Mutating an antibody Fv against a DUF4248 domain

The binder covered a mostly helical, positively charged face of a DUF4248 domain-containing protein from the FCB group of bacteria, along with an adjoining acidic loop. Every structure here was modeled, and every effect on binding is a prediction rather than a measurement.

Target sequence: MEKHEFEIRAYYKTELALIYCPEMSQRGALRRFNKWLKKNPRLAYLLDESDFTPRQVQQIVDELGEPSTRL

Starting Fv: VH: QVQLQQSGAEVKKPGESLKISCKGSGYSFADSGIGWVRQMPGKGLEWMGIIYPDDSETRYSPSFQGQVTISADKSISTAYMQWSSLKASDTAMYYCARIISFDDDYDDDLEVFIMSIWGQGTMVTVSS VL: DIQMTQSPSTLSASVGDRVTITCRASQSIYNNLAWYQQKPGKAPKLLIYQASLLYSGVPSRFSGSESGTEFTLTISSLQPDDFATYYCQQVYELPHTFGQGTKLEIK

Structure prediction before any mutation:
């Protein structure tokens, strides 16, 4: 597989959750991703959102790190 | 921006059928479950069931199994509750709620649910 | 099914009081407990989840705690806006049963 840098842009929550958790089902990835949002005081306000602006994606990456599939 | 809009109040007679709706907006409807809660006049909240619109997986409280049908049409972002034959005891307020779920803090095999966003409710009155 | 027993059924208090509402589960549910506020004619509003986590936008005078199977909702300084009925809900296993509610009356 060719290597891609993770891009800071708008994402749907489902889309971003699957990027962070590529081996999981959509529902499973959402559950894991929501746990990470809820546990982080700076991200918890995003728990009910369904999509993210580029600024919000940058905040998520600042707190969680870039997805492990960025090659 | 996430909203659940429920259908209007209903006045029915015993034996009539009814289908009420819960329309989600501001999110991908398949992202989360829709829970249903009954509140009889002057009474508390009763958990009725949940549907996951992406695959129509549905779970009922034993108290409501076979009493109502919960369904969803994800193409129009709408969940439904329906009765084939209403009874006077079905008189209640019915709420839908968006369910956010996440893994338990200690056991990733356990799912935790919250009902964060609620519809405004549909009052159903069944009287002769 | 897991039974949730709230106490008291009704509570009268004055503005500024510290108010405590209790909910007991019939078995261990760990921290899988939510608290809701419901005002007359309105849908319930989530206050607390996982026993102690404050939902976004909820005033900091609300707090939750747990000890074994006993759960407590506390309002540190009661405001007139807090007149409502409060419900606990276990979300550990289906069906996700509610407590019977506690009506908080403001004098």
């Amino acid at each position: 597989m060719e290597k891609h840098e993770f891009e800071i842009r708008a994402y749907y929550k489902t889309e971003l959750a699957l990027i962070y958790c590529p081996e999981m089902s959509q529902r499973g990835a959402l559950r894991r991703f929501n746990k990470w949002l809820k546990k982080n005081p700076r991200l918890a306000y995003l728990l009910d959102e369904s999509d993210f602006t580029p600024r919000q994606v940058q905040q998520i990456v600042d707190e969680l790190g870039e997805p492990s599939t960025r090659l | 921006q996430v909203q659940l809009q429920q259908s209007g109040a209903e006045v029915k007679k015993p034996g009539e059928s009814l289908k009420i709706s819960c329309k989600g907006s501001g999110y991908s409807f398949a992202d989360s479950g829709i829970g249903w809660v009954r509140q009889m006049p002057g009474k508390g909240l009763e958990w009725m069931g949940i549907i996951y619109p992406d695959d129509s997986e549905t779970r009922y409280s034993p108290s409501f199994q076979g009493q109502v049908t919960i369904s969803a049409d994800k193409s129009i972002s709408t969940a439904y509750m329906q009765w084939s034959s209403l009874k006077a005891s079905d008189t209640a307020m019915y709420y839908c709620a968006r369910i956010i779920s996440f893994d338990d803090d200690y056991d990733d095999d356990l799912e935790v649910f919250i009902m964060s966003i609620w519809g405004q409710g549909t009052m159903v009155t069944v009287s002769s | 099914d897991i039974q949730m027993t709230q106490s008291p059924s009704t509570l009268s208090a004055s503005v500024g009081d510290r108010v405590t509402i209790t909910c007991r589960a019939s078995q261990s549910i760990y921290n899988n407990l939510a608290w809701y506020q419901q005002k007359p004619g309105k849908a319930p509003k989530l206050l607390i989840y996982q026993a102690s986590l404050l939902y976004s936008g909820v005033p900091s005078r609300f707090s939750g705690s747990e000890s074994g199977t006993e759960f407590t909702l506390t309002i540190s300084s009661l405001q007139p806006d807090d007149f409502a009925t409060y419900y606990c809900q276990q979300v550990y296993e289906l069906p996700h049963t509610f407590g019977q509610g506690t009506k908080l009356e403001i004098k």

Heavy-chain residues are prefixed H: and light-chain residues L:, while target residues have no prefix. Numbering runs sequentially along each chain and follows no antibody scheme.

At the start, CDR-H2 met R27, and the long, acidic CDR-H3 lay along R31, R32, N34, K35 and K38. The base of CDR-H3 reached L47 and D48, the light chain touched K38 and D48, and CDR-H1 contacted T14, L30 and S50. Each design below was built on the best one so far, called the reference, and compared with it.

1. What H:Y52H and H:F102L did, basically, was cut predicted binding sharply. In the reference, H:Y52 of CDR-H2 rested against R27, and H:F102 of CDR-H3 lay across N34, K35 and K38. Broad rings suit the long side chains of arginine and lysine, and both replacements offered less surface. The variant had no reliable pose, however, so its contacts could not be read, and neither mutation could be blamed alone.

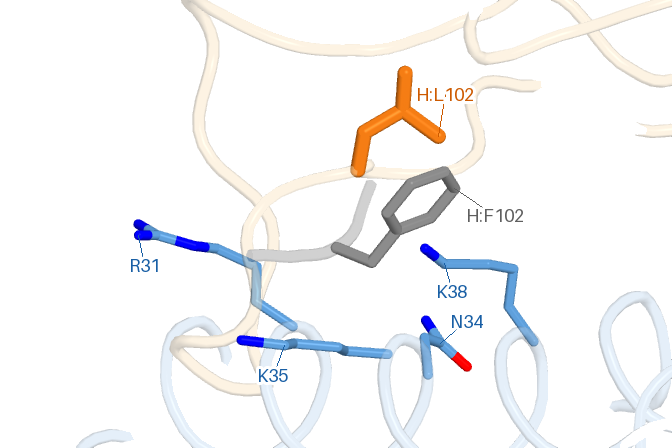
H:F102L is overlaid on the reference pose near R31, N34, K35 and K38, with the old side chain gray, the new one orange and the target's residues blue. In every panel, a dashed line is a polar contact in that particular model; the discussion ignores those that don't recur across predictions.

2. The H:Y52E and H:I100Y variant was assessed next, and its computed binding was far weaker than that of the reference. Glutamate might seem a natural partner for R27, but it removed the ring and added charge to an already acidic loop. In CDR-H3, tyrosine needed more room than the isoleucine that had sat against L47. Either could have mattered, and no dependable pose emerged to tell them apart.

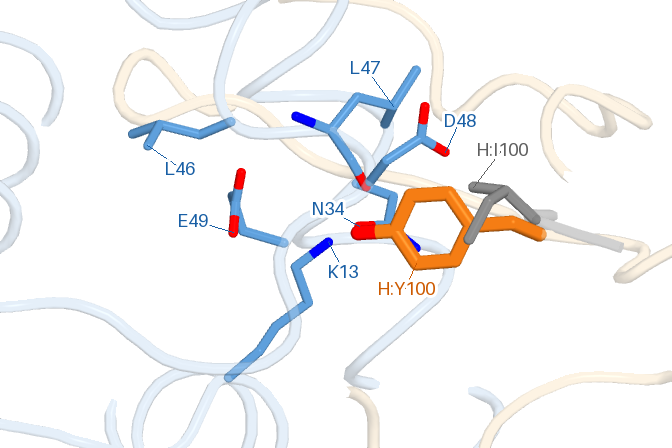
H:I100Y is overlaid on the reference pose among K13, N34, L46, L47, D48 and E49.

3. What H:S101V and L:Y55F did to predicted binding was weaken it. H:S101 had hydrogen-bonded to N34 through its backbone, which valine retains, though a branched side chain can restrict a loop. L:Y55, in CDR-L2, had both touched and hydrogen-bonded to D48, and phenylalanine lacks the hydroxyl suited to that job. This is a plausible cost, but the variant's placement was too uncertain to confirm it.

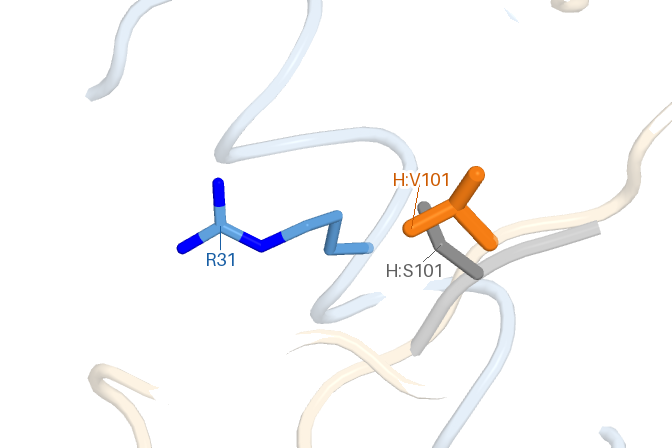
H:S101V is shown with R31.

4. The prediction for H:L110I with L:E93S was improved binding to the target. Leucine and isoleucine alike only grazed R31 from CDR-H3, and position L:93 in CDR-L3 made no lasting target contact before or after. The contacts therefore did not explain the gain, although an indirect effect on loop shape was possible. Both mutations were carried forward in the new reference.

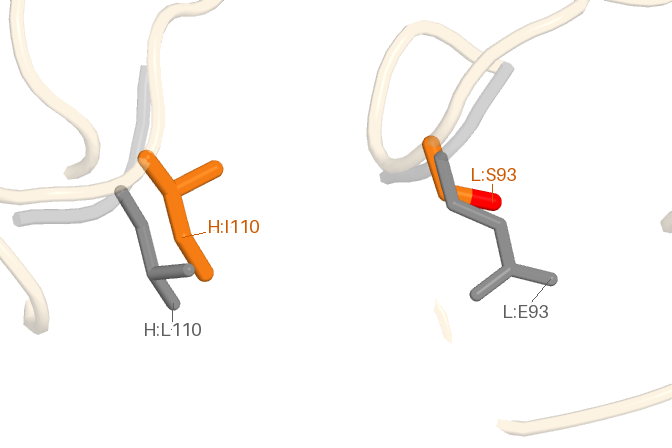
H:L110I and L:E93S are shown, with no target residue near enough to be drawn.

5. Carrying H:S28R and H:D54L, the binder was expected to attach about as firmly as the reference. In CDR-H1, serine had merely brushed S50, whereas arginine reached Y12, hydrogen-bonded to T14 and made a backbone hydrogen bond to S50. H:D54 had no persistent contact in this reference, and leucine there settled against Q26. The added contacts brought no net benefit, perhaps because ordering a flexible arginine has its own cost. Neither mutation was kept.

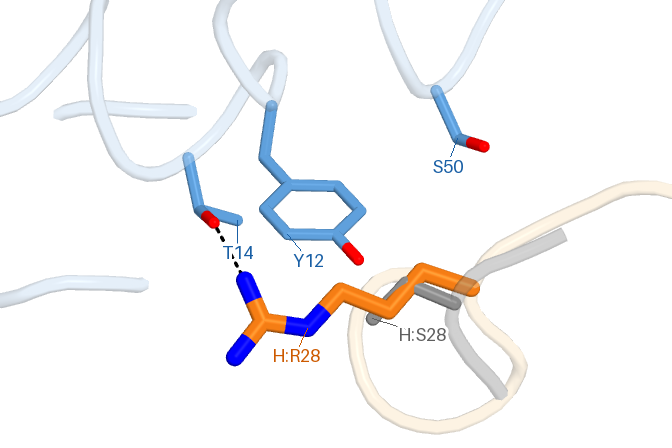
H:S28R is shown with Y12, T14 and S50.

6. With H:F102W and H:D104G, the binder was predicted to bind much like the reference. Tryptophan covered N34, K35 and K38 as phenylalanine had. Glycine preserved the hydrogen bond from H:104 to K35, which used the backbone and so needed no side chain. Elsewhere, H:D108 lost its backbone hydrogen bond to R31. The pair appeared tolerable, but the reference stayed unchanged.

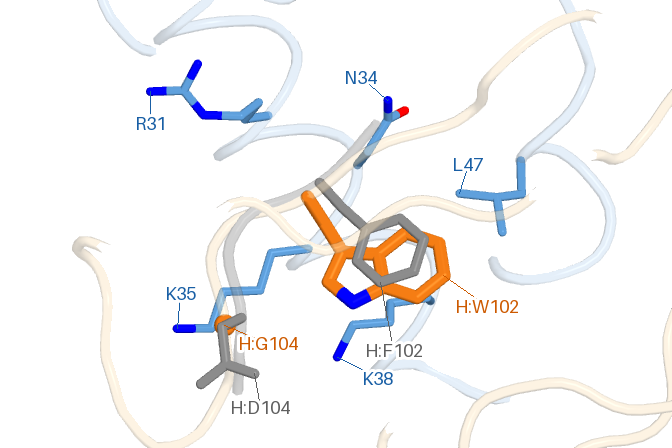
H:F102W and H:D104G are shown with R31, N34, K35, K38 and L47.

7. What H:D108Y did was reduce modeled binding. This CDR-H3 aspartate had formed salt bridges with both R32 and K35, as well as a backbone hydrogen bond to R31. Tyrosine still leaned on R32 and hydrogen-bonded to K35, but the other links were gone. A neutral ring was apparently a poor substitute for a carboxylate serving two positive neighbors.

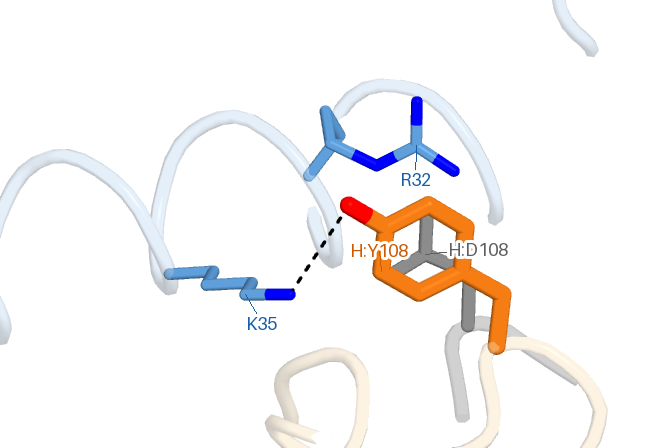
H:D108Y is shown with R32 and K35.

8. In the H:D55L and H:E111F variant, predicted binding was much weaker than in the reference. H:D55 in CDR-H2 had formed a salt bridge with R27, while H:E111 in CDR-H3 had lain along R31 and paired with its charge. Hydrophobic replacements took an acidic partner from each arginine, a likely reason for the drop. No trustworthy pose was found, and the cost could not be divided between the two.

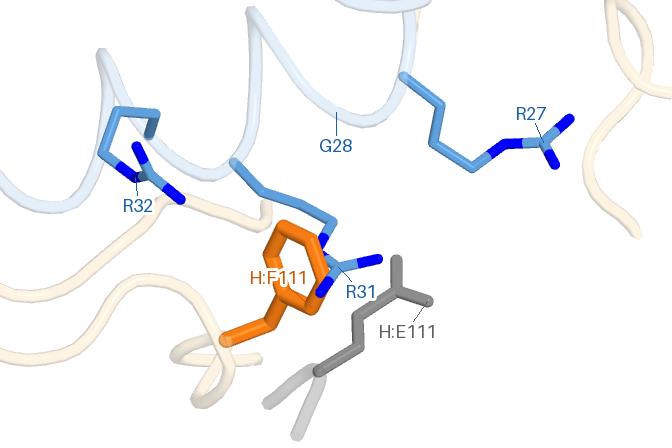
H:E111F is overlaid on the reference pose near R27, G28, R31 and R32.

9. What H:I100W did to computed binding was weaken it greatly. Isoleucine had fitted against L47 and D48, and with tryptophan the complex had no well-defined arrangement. Because this mutation came alone, the loss belonged to H:100. Together with the tyrosine of design 2, it suggested a space that accepts a compact aliphatic group and is too tight for a large ring.

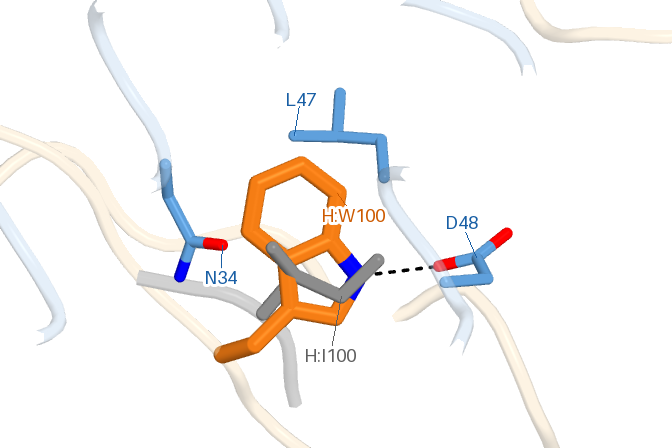
H:I100W is shown with N34, L47 and D48.

10. For H:S101D with H:D103Y, the prediction was essentially unaltered binding. H:D103 gave up its salt bridges to R31 and R32, while the tyrosine spread over M24, G28, R31 and R32 and kept the backbone hydrogen bond to R31. H:D101 retained the backbone link to N34 and made a new salt bridge to R31, so the relocated charge and wider packing may have offset the loss.

Other changes were mixed: H:Y52 and H:R98 gained hydrogen bonds, H:D108 and L:Q50 lost theirs, and positive H:R59 came close to R31. The pair was not adopted.

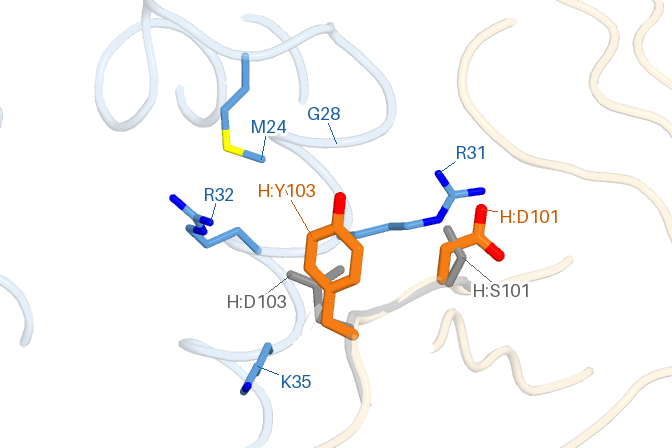
H:D103Y and H:S101D are shown with M24, G28, R31, R32 and K35.

11. Carrying H:E111W, the binder was expected to attach far less firmly. Tryptophan still lay against R31, and H:S101 and H:F102 now touched that arginine too, but the glutamate's salt bridge had vanished, as had the backbone bond from H:D108. Extra packing evidently did not make up for this. As with phenylalanine in design 8, the result pointed to a need for negative charge at H:111, though ring bulk may also have hurt.

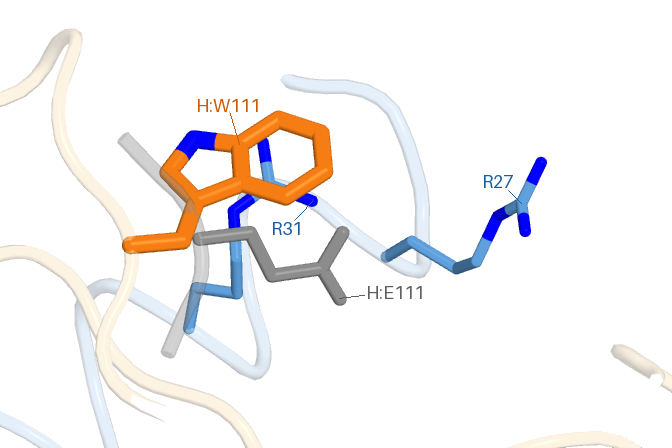
H:E111W is shown with R27 and R31.

12. With H:F102Y, the binder was predicted to bind better than the reference. The ring covered the same N34, K35 and K38, and its new hydroxyl made no identified hydrogen bond to the target. Elsewhere, H:D54 regained a salt bridge to R27, H:R98 hydrogen-bonded to S50 and H:S101 met R31, while H:D108 lost its backbone bond to R31. A ring with a polar edge may have suited this charged surface and seated the loops slightly differently. This design became the reference.

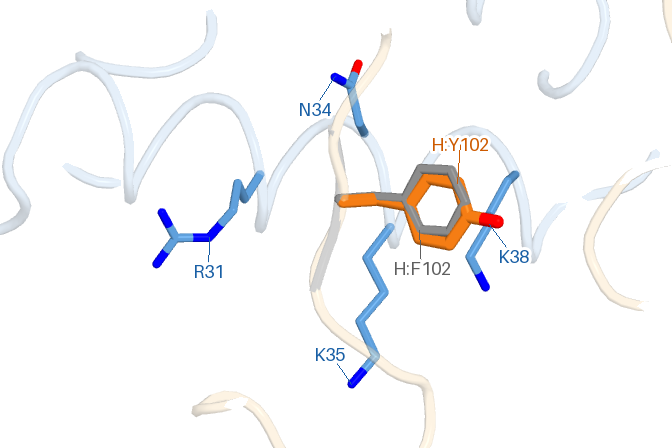
H:F102Y is shown with R31, N34, K35 and K38.

13. What H:E57I and L:Y55D did, in short, was lower predicted binding. Isoleucine in CDR-H2 scarcely reached R27, where glutamate had made a salt bridge. Aspartate at L:55 replaced the tyrosine's packing and hydrogen bond with a like charge beside D48. H:D54 also let go of R27, and a new salt bridge from H:D105 to K39 did not rescue the design. Both mutations looked unfavorable, but their shares were unknown.

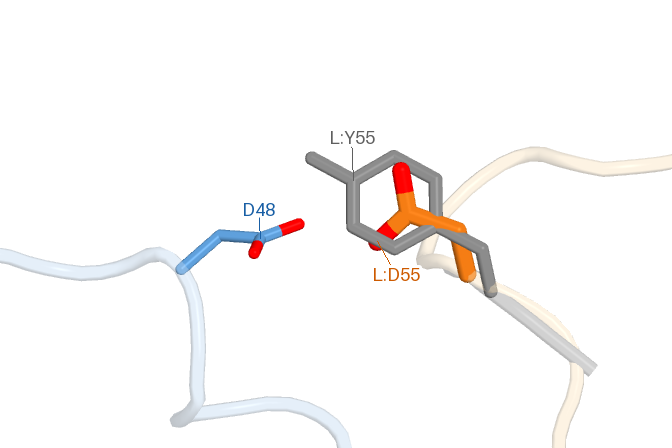
L:Y55D is shown with D48.

14. The variant with H:Y27D and L:H96G had stronger computed binding than the reference. H:Y27 in CDR-H1 had only skimmed S50, aspartate there held no regular contact, and L:96 in CDR-L3 stayed clear of the target in both forms. Their surroundings did change: H:A30 gained a backbone hydrogen bond to Q26, and H:D31 moved from T14 and Q26 to L30 and S50. A repositioned CDR-H1 may explain the gain, though neither mutation was isolated. Both entered the reference.

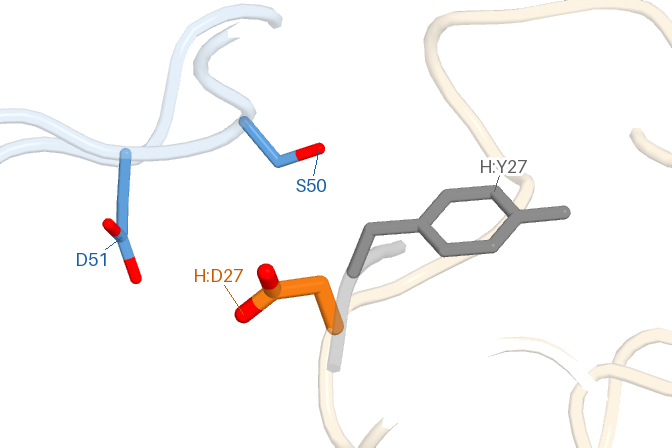
H:Y27D is shown with S50 and D51.

15. What H:Y52R and L:Y49E did to predicted binding was weaken it severely. Arginine put a positive charge where tyrosine had rested against R27. Glutamate removed a framework ring that had covered K38 and L47, and it would be a poor partner for the leucine. These explanations remained tentative because the variant did not settle into a credible pose.

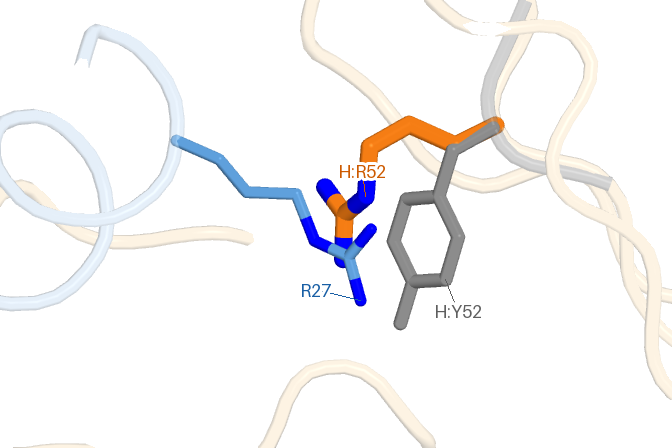
H:Y52R is overlaid on the reference pose beside R27.

16. The prediction for H:E111W with H:S116Y was heavily impaired binding. In this reference, H:E111 paired with R27 and lay along R31, and tryptophan kept only the packing. Tyrosine at H:116, near the end of CDR-H3, touched D48 but lost the serine's hydrogen bond to it. CDR-H1 also shifted, with H:D31 returning to T14. Since H:E111W had been very costly alone in design 11, the effect of H:S116Y was unclear.

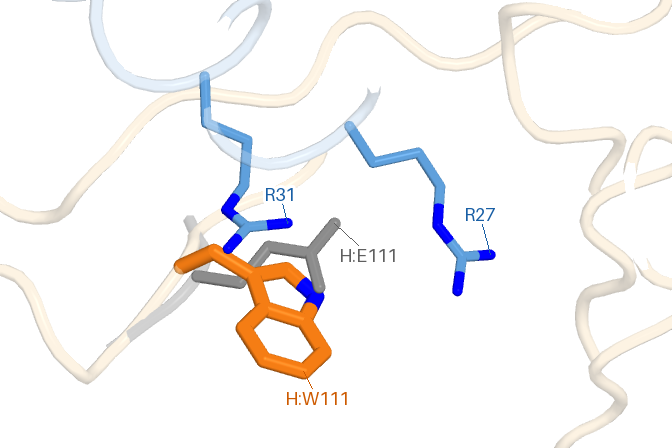
H:E111W is shown with R27 and R31.

The best overall was design 14, carrying H:Y27D, H:F102Y, H:L110I, L:E93S and L:H96G. Its interface was modeled with confidence, and its predicted binding was far better than that of the starting Fv.

Final Fv: VH: QVQLQQSGAEVKKPGESLKISCKGSGDSFADSGIGWVRQMPGKGLEWMGIIYPDDSETRYSPSFQGQVTISADKSISTAYMQWSSLKASDTAMYYCARIISYDDDYDDDIEVFIMSIWGQGTMVTVSS VL: DIQMTQSPSTLSASVGDRVTITCRASQSIYNNLAWYQQKPGKAPKLLIYQASLLYSGVPSRFSGSESGTEFTLTISSLQPDDFATYYCQQVYSLPGTFGQGTKLEIK

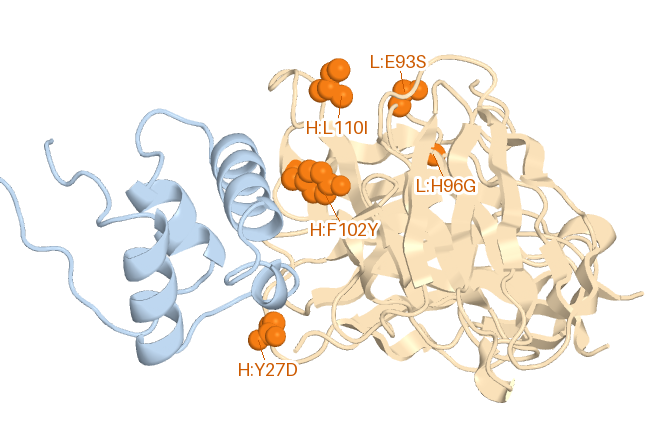
The whole final complex is shown with the target pale blue, the binder pale orange and the side chains that differ from the start as orange spheres.

Against this target, the predictions favored acidic side chains facing R27, R31, R32, K35 and K38. The clearest cases were H:E111 and H:D108, where single aromatic replacements hurt, with H:D55, H:E57, H:D103 and H:D105 completing the network. They favored tyrosine at H:102 over N34, K35 and K38, and compact isoleucine at H:100 against L47. Tyrosines at H:52, L:49 and L:55 also appeared worth keeping, although they were only changed in pairs. D48 was best served by hydrogen-bonding partners such as L:Y55, H:S116 and H:R98.

The predictions argued against large rings at H:100, trading salt bridges for packing alone, and placing like charges beside R27 or D48. They rewarded a conservative change to an existing ring and mutations just outside the contact surface, while simply adding contacts did not ensure a gain.